# Nanobody design against the mRNA interferase MazF

Target sequence: MRRGQVWRIPTVGRERTVLVVGADEVTALYGQALCVVVHEPGAFPESLVTVPLTEPVQGVVGVPDVAGFRQARFDHGKLLGRVDTDTMERVEIALRAILEL

Starting nanobody, numbered sequentially rather than by an antibody scheme: EVKLVESGGGLVQPGGSLRLSCAASGSSSSLLLMGWYRQTPGKQRDLVADILNVGVTSYGDSVKGRFTISRDNTKNTVYLQMNSLKPEDTAVYYCYGITRGLDFYWGQGTQVTVSS

Computed backbone of the complex, before any changes:
Amino acid sequence: MRRGQVWRIPTVGRERTVLVVGADEVTALYGQALCVVVHEPGAFPESLVTVPLTEPVQGVVGVPDVAGFRQARFDHGKLLGRVDTDTMERVEIALRAILEL
Amino acid sequence: EVKLVESGGGLVQPGGSLRLSCAASGSSSSLLLMGWYRQTPGKQRDLVADILNVGVTSYGDSVKGRFTISRDNTKNTVYLQMNSLKPEDTAVYYCYGITRGLDFYWGQGTQVTVSS
Repeated sequence: MRRGQVWRIPTVGRERTVLVVGADEVTALYGQALCVVVHEPGAFPESLVTVPLTEPVQGVVGVPDVAGFRQARFDHGKLLGRVDTDTMERVEIALRAILEL
Repeated sequence: EVKLVESGGGLVQPGGSLRLSCAASGSSSSLLLMGWYRQTPGKQRDLVADILNVGVTSYGDSVKGRFTISRDNTKNTVYLQMNSLKPEDTAVYYCYGITRGLDFYWGQGTQVTVSS
């Protein structure tokens, strides 16, 4: 799993769609990816922190909904694709604001 | 719980100006994001503008260059300066806020009417 990829992964009780935002070197070192959750289309209004996604899947990136997922989740998951550069920049701006960086 | 209260709507001629205000109150009223949506009858709400607590802004394409969003974090208040108003700006304008926990709050709306 690499930064910018969208995956569908198994979690307890349900599948989750996630966008990898963690640095690739840190992900590889610790075997765990920092992600934001991609929610169903229409789950949130569009905003600076709820970023709409059309590719690789339709949804809404809820940037405050950050979580770490271990390699094993991705080993049983499905890579759906990568977000475009503009979407990733919007997500990054929101992450800085949420983290007060 | 956060309450959002809008003010500043009204009737104005094309080319005129209005300033909307929205004050947040209640526990945890320091919001990550504040902004404005608008809705015309029979249409979905459209994003007008929003602003992060750190001052990053965004605008809808139809209002860029005419509208300016700002906020005063000490008053938990967001402002929308609307210049060069057009009849198509006629709508109910809703204040909107998001906490760090993805809790959403909406104001009651204020009517803006642009008509000659």

All structures and changes in binding described here were computed, not measured.

## Step 1: Asp50Lys and Ile51Phe

In the binder's CDR2, Asp50 lay against target Leu48 and hydrogen-bonded to its backbone, while Ile51 only grazed that leucine. Carrying Asp50Lys and Ile51Phe, the binder was predicted to attach far less firmly. No reliable complex emerged to show why, and the starting design remained the parent, the best design so far.

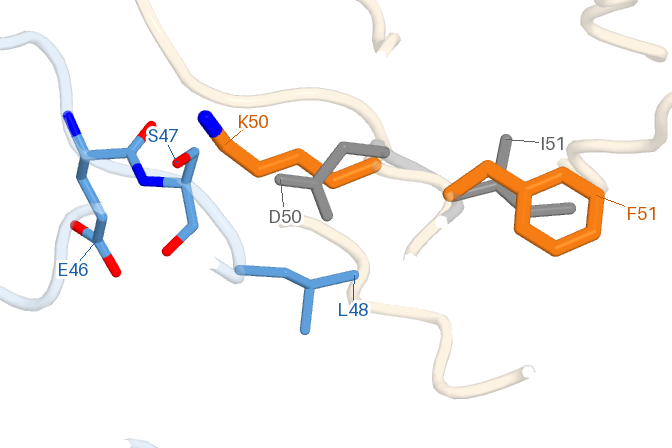
Asp50Lys and Ile51Phe overlaid on the parent's pose, with old side chains gray, new ones orange, and target Glu46, Ser47 and Leu48 blue. The close-ups each come from a single predicted structure, whose polar contacts are dashed; a bond that most other predictions lack is treated as absent in the text.

## Step 2: Leu32Pro and Val56Leu

Leu32 in CDR1 touched target Val49, and Val56 in CDR2 met target Ile93. Applied to the parent, Leu32Pro and Val56Leu strongly disfavored predicted binding and were dropped. The binder could not be placed with confidence. Proline may have distorted CDR1, but neither mutation was tested alone.

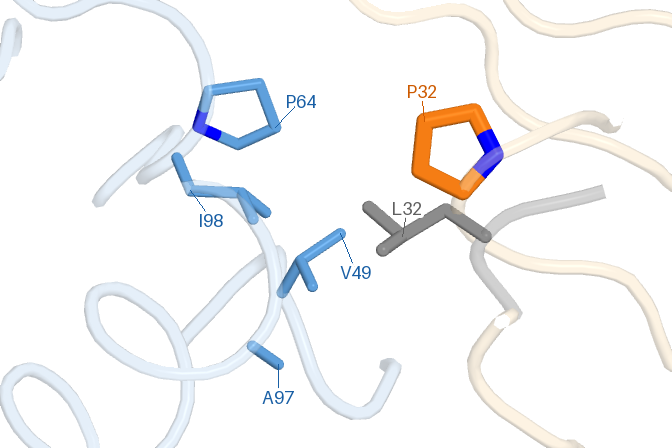
Leu32Pro beside target Val49, Pro64, Ala97 and Ile98.

## Step 3: Val54Ile and Tyr96Phe

Val54 in CDR2 rested on Ala97 in a target helix, while Tyr96 in CDR3 hardly reached target Ser47. With Val54Ile and Tyr96Phe introduced, the computed affinity rose, and this variant became the parent.

Ile54 stayed on Ala97, and Phe96 settled against Ser47. Target Ala97 also gained packing from binder Leu32 and a backbone hydrogen bond from binder Arg100, though binder Leu102 left target Gly62. Better nonpolar packing may explain the gain, which cannot be assigned to either mutation.

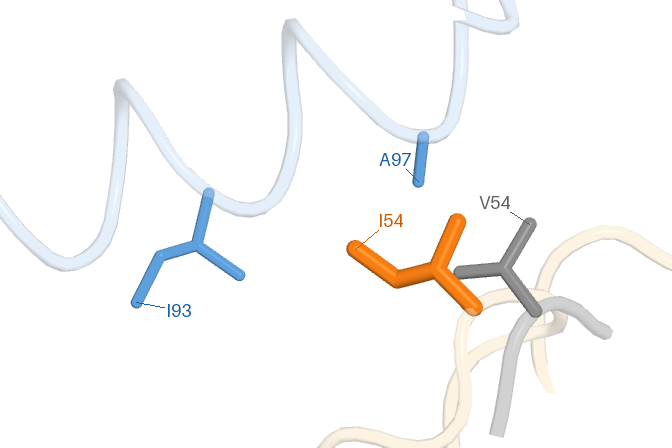
Val54Ile beside target Ile93 and Ala97.

## Step 4: Arg100Ile and Leu102Val

In CDR3, Arg100 formed a salt bridge with target Glu100 and hydrogen bonds to the target backbone at Ala97 and Ile98. Binder Leu102 touched target Phe44 and Pro64. Arg100Ile with Leu102Val was predicted to make a looser binder than the parent, and was not kept.

Val102 retained both partners, but Ile100 kept only packing against target Ile98. Losing arginine's polar bonds plausibly cost something, although the shorter valine could also account for the decline.

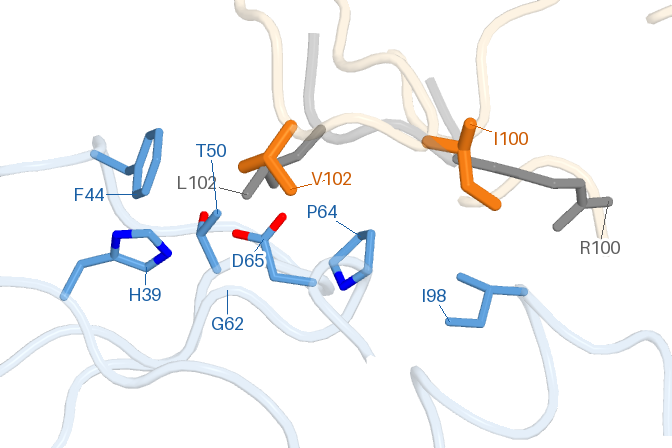
Arg100Ile and Leu102Val near target Phe44, Pro64 and Ile98.

## Step 5: Asp50Pro and Phe104Val

Binder Asp50 held the backbone of target Leu48, and Phe104 in CDR3 covered target Phe44, Pro45 and Thr50. For the variant with Asp50Pro and Phe104Val, expected binding was much weaker than the parent's, so the parent stood. No dependable pose was found. Proline's side chain cannot make aspartate's hydrogen bond, which is one possible cause.

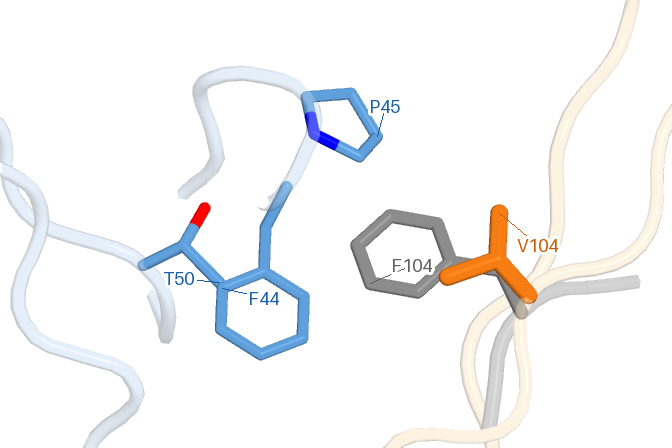
Phe104Val beside target Phe44, Pro45 and Thr50.

## Step 6: Asp50Glu and Leu102Ile

These conservative mutations altered binder Asp50, on target Leu48, and binder Leu102, on target Phe44 and Pro64. Carrying both, the binder was predicted to hold on far less firmly, and neither was retained.

Glu50 kept the backbone hydrogen bond and reached target Ser47, while Ile102 added target Gly62. CDR2 gained contacts with target Arg96 and Ala97, but binder Tyr37 lost target Pro45, and binder Arg100 lost its bond to Ala97. The longer acid may have shifted the binder, though the contacts do not explain so large a drop.

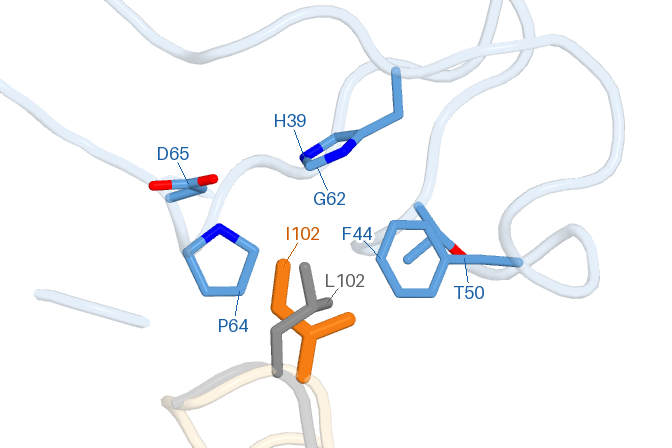
Leu102Ile near target Phe44, Gly62 and Pro64.

## Step 7: Leu102Val

Binder Leu102, lying against target Phe44 and Pro64, was now shortened on its own. Applied to the parent, Leu102Val disfavored modelled binding and was set aside. Valine touched the same residues, so it presumably filled the space less well. The decline in step 4 therefore could not be pinned on Arg100Ile.

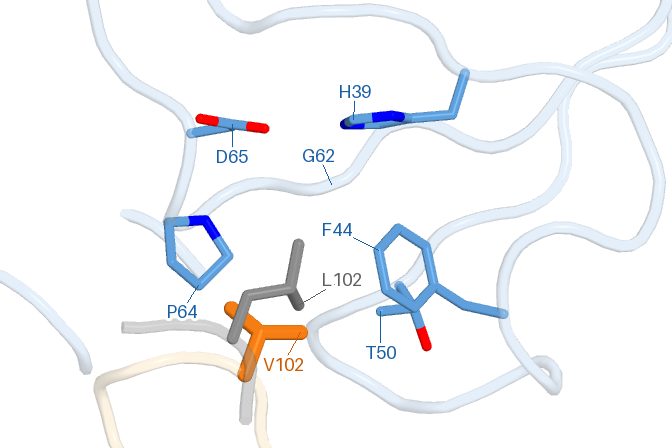
Leu102Val near target His39, Phe44 and Pro64.

## Step 8: Phe104Leu

The ring of binder Phe104 contacted target Phe44, Pro45 and Thr50. With Phe104Leu introduced, predicted affinity rose sharply, and the mutation was carried forward.

Leu104 kept only Pro45, but binder Leu33 gained target Val49, and binder Leu102 gained target His39 and Gly62. A smaller hydrophobic side chain probably let neighboring parts of the binder seat more closely against the target's loops.

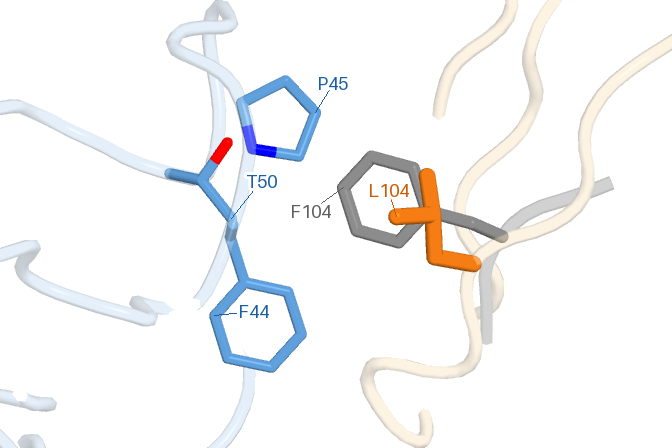
Phe104Leu beside target Phe44, Pro45 and Thr50.

## Step 9: Asp50Glu and Ile98Lys

In this parent, binder Asp50 touched target Ser47 as well as Leu48, and Ile98 in CDR3 leaned on target Val49. Asp50Glu with Ile98Lys was predicted to give a much looser binder and was discarded. The bound arrangement was uncertain. A charge beside nonpolar Val49 could be costly, but Glu50 had also featured in the large loss at step 6.

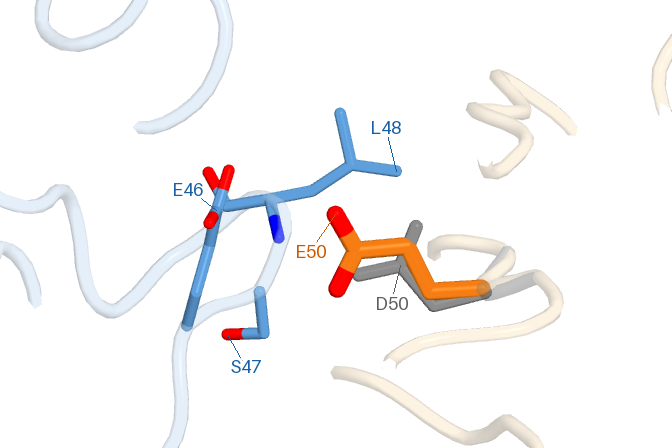
Asp50Glu overlaid on the parent's pose, near target Glu46, Ser47 and Leu48.

## Step 10: Asp50Ser and Thr99Asn

Binder Asp50 was hydrogen-bonded to target Leu48, whereas Thr99 in CDR3 merely brushed target Pro64. For the variant with Asp50Ser and Thr99Asn, binding was expected to be far weaker, leaving the parent unchanged. Serine may be too short to reach the target backbone, but there was no trustworthy structure to check.

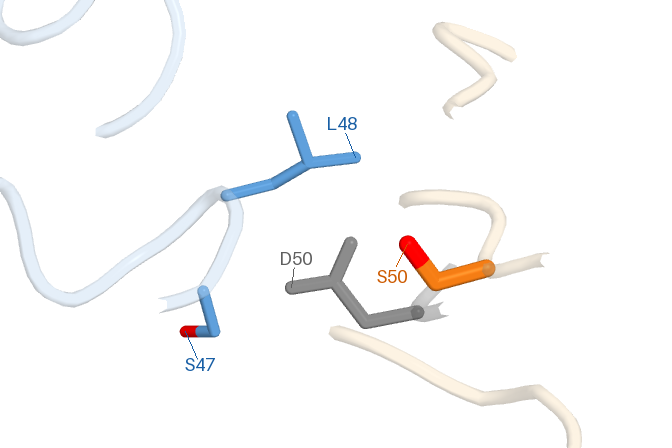
Asp50Ser beside target Ser47 and Leu48.

## Step 11: Ile98Val

This mutation trimmed one carbon from binder Ile98, which sat against target Val49. Carrying Ile98Val, the binder was predicted to attach less firmly, so isoleucine stayed.

Val98 still met Val49. Binder Asn53 gained target Ala97 and binder Leu104 gained target Phe44, but binder Asp50 and Val56 lost their packing on target Ser47 and Leu48, respectively. Isoleucine's extra bulk may help seat this target loop.

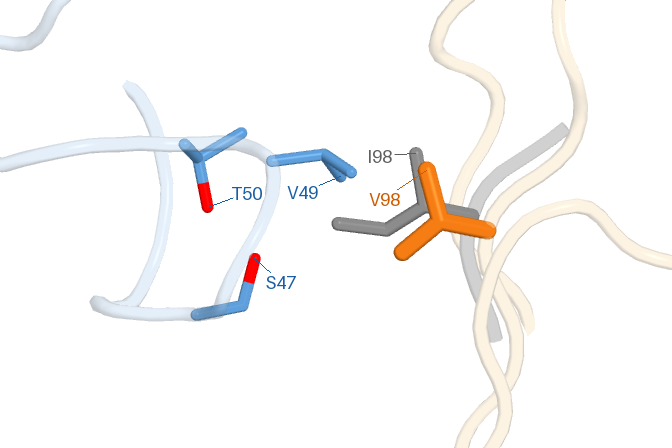
Ile98Val beside target Ser47, Val49 and Thr50.

## Step 12: Asp50Lys

The charge of binder Asp50, next to target Ser47 and Leu48, was reversed with no accompanying mutation. Applied to the parent, Asp50Lys heavily disfavored computed binding and was rejected. No credible complex resulted. Lysine is long and cannot accept a hydrogen bond as aspartate does, so it probably suited the Leu48 backbone poorly.

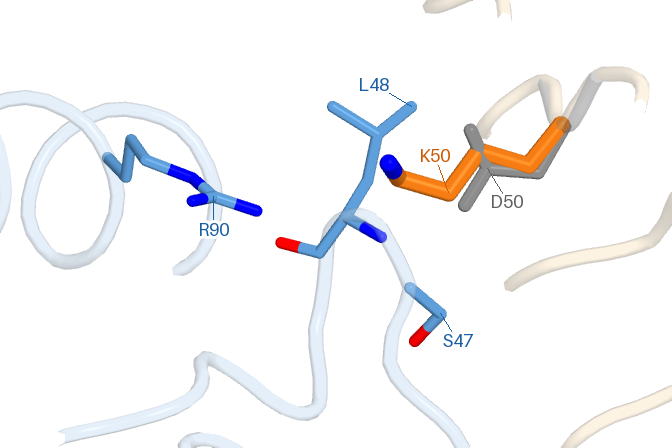
Asp50Lys overlaid on the parent's pose, near target Ser47, Leu48 and Arg90.

## Step 13: Asp50Leu

Binder Asp50, with its bond to target Leu48, was exchanged for a nonpolar residue of similar shape. With Asp50Leu introduced, predicted affinity fell steeply, and aspartate was retained. The pose was again unresolved. Shape alone appeared insufficient without the polar group.

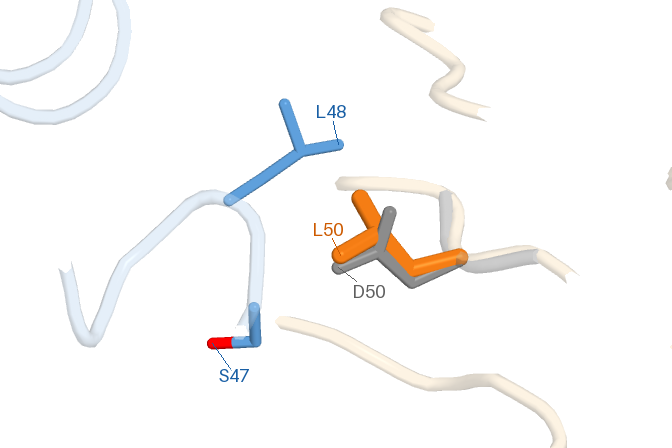
Asp50Leu overlaid on the parent's pose, beside target Ser47 and Leu48.

## Step 14: Ser58Ala and Leu104Phe

Ser58 in CDR2 touched target Leu48, and binder Leu104 touched target Pro45. Ser58Ala with Leu104Phe was modelled as a looser binder than the parent and went no further.

Ala58 still met Leu48, and Phe104 regained target Phe44 and Thr50. However, binder Leu33, Asp50 and Val56 each lost a contact along target Ser47 to Val49. This agreed with the idea that the ring hinders close seating, although the share due to Ser58Ala was unknown.

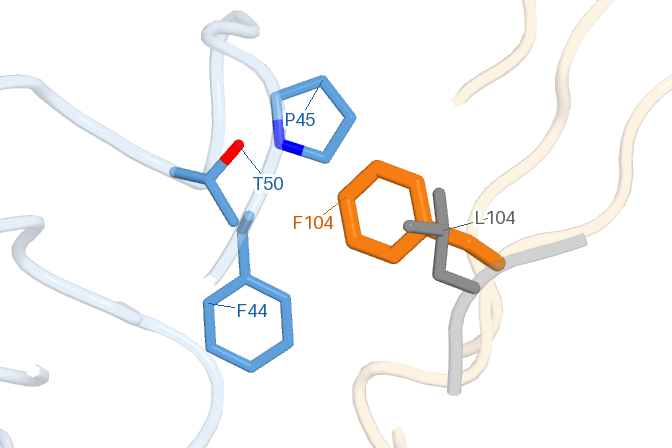
Leu104Phe beside target Phe44, Pro45 and Thr50.

## Step 15: Asp50Gln and Leu52Arg

In CDR2, Asp50 engaged target Ser47 and Leu48, while Leu52 bridged target Leu48 and Ala97. For the variant with Asp50Gln and Leu52Arg, expected binding was far weaker, and the parent was kept. No convincing pose was obtained. Either removing the short acid or putting arginine between nonpolar residues could have been responsible.

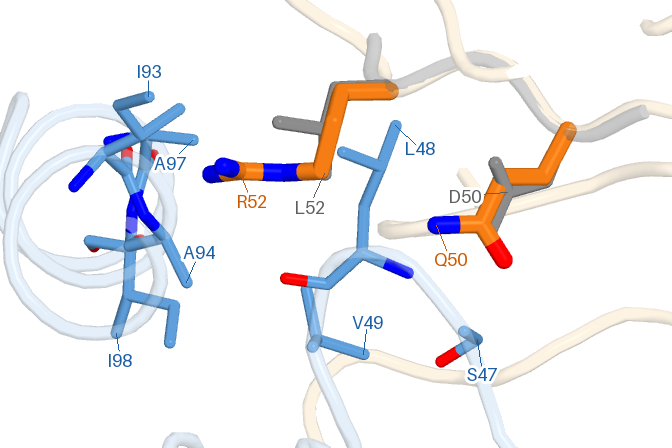
Asp50Gln and Leu52Arg overlaid on the parent's pose, near target Ser47, Leu48 and Ala97.

## Step 16: Phe96Leu

Binder Phe96, at the base of CDR3, rested against target Ser47. Carrying Phe96Leu, the binder was predicted to attach more firmly, and the mutation was adopted.

Leu96 itself only skimmed target Pro45. Binder Leu33 gained target Ser47, binder Leu104 gained target Phe44, and binder Asn53 hydrogen-bonded to the backbone of target Ala97, while binder Leu102 lost target His39. As at position 104, removing a ring may have let the neighbors fit better.

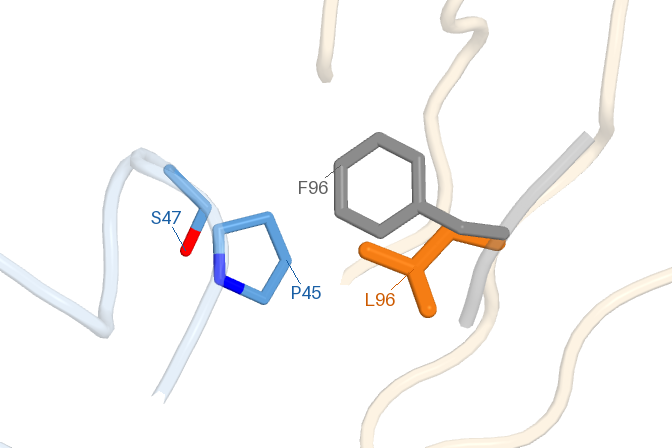
Phe96Leu beside target Pro45 and Ser47.

## The design with Val54Ile, Tyr96Leu and Phe104Leu

The best design came from step 16. It had a confidently modelled interface and was predicted to bind far better than the starting nanobody.

Final sequence: EVKLVESGGGLVQPGGSLRLSCAASGSSSSLLLMGWYRQTPGKQRDLVADILNIGVTSYGDSVKGRFTISRDNTKNTVYLQMNSLKPEDTAVYYCLGITRGLDLYWGQGTQVTVSS

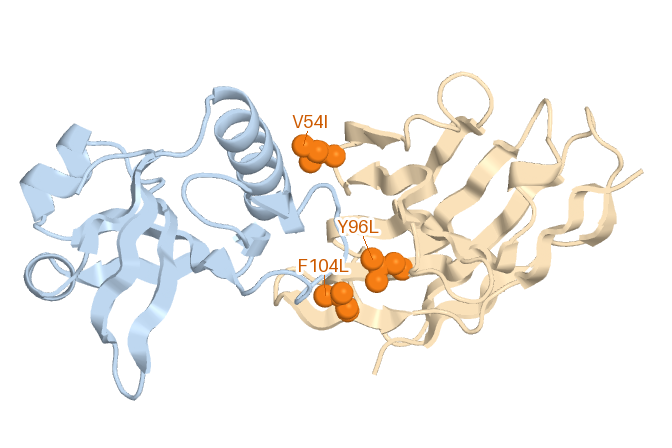
The whole complex, with MazF pale blue, the binder pale orange, and binder Ile54, Leu96 and Leu104 as orange spheres.

## What MazF wants from a binder

The predictions favor a mostly aliphatic surface over the target's Phe44 to Val49 loop and its helix around Ala97. Within that surface they favor aspartate at binder position 50, bonded to the backbone of target Leu48. Every variant replacing it fared far worse, though only lysine and leucine were tested alone.

On the binder, Leu32, Leu33, Leu52, Ile54 and Val56 supplied nonpolar packing, and Ile98 and Leu102 each outperformed valine. Leucine was preferred to phenylalanine at 96 and 104, even though the rings made more direct contact. Framework Tyr37 and Trp106 lay on target Pro45 but were never varied, and the value of binder Arg100's salt bridge to target Glu100 was not isolated.

The predictions argue against replacing binder Asp50, shortening positions 98 or 102, or restoring phenylalanine at 96 or 104. Proline at 32 and positive charges at 52 or 98 are also suspect, on the weaker evidence of paired mutations.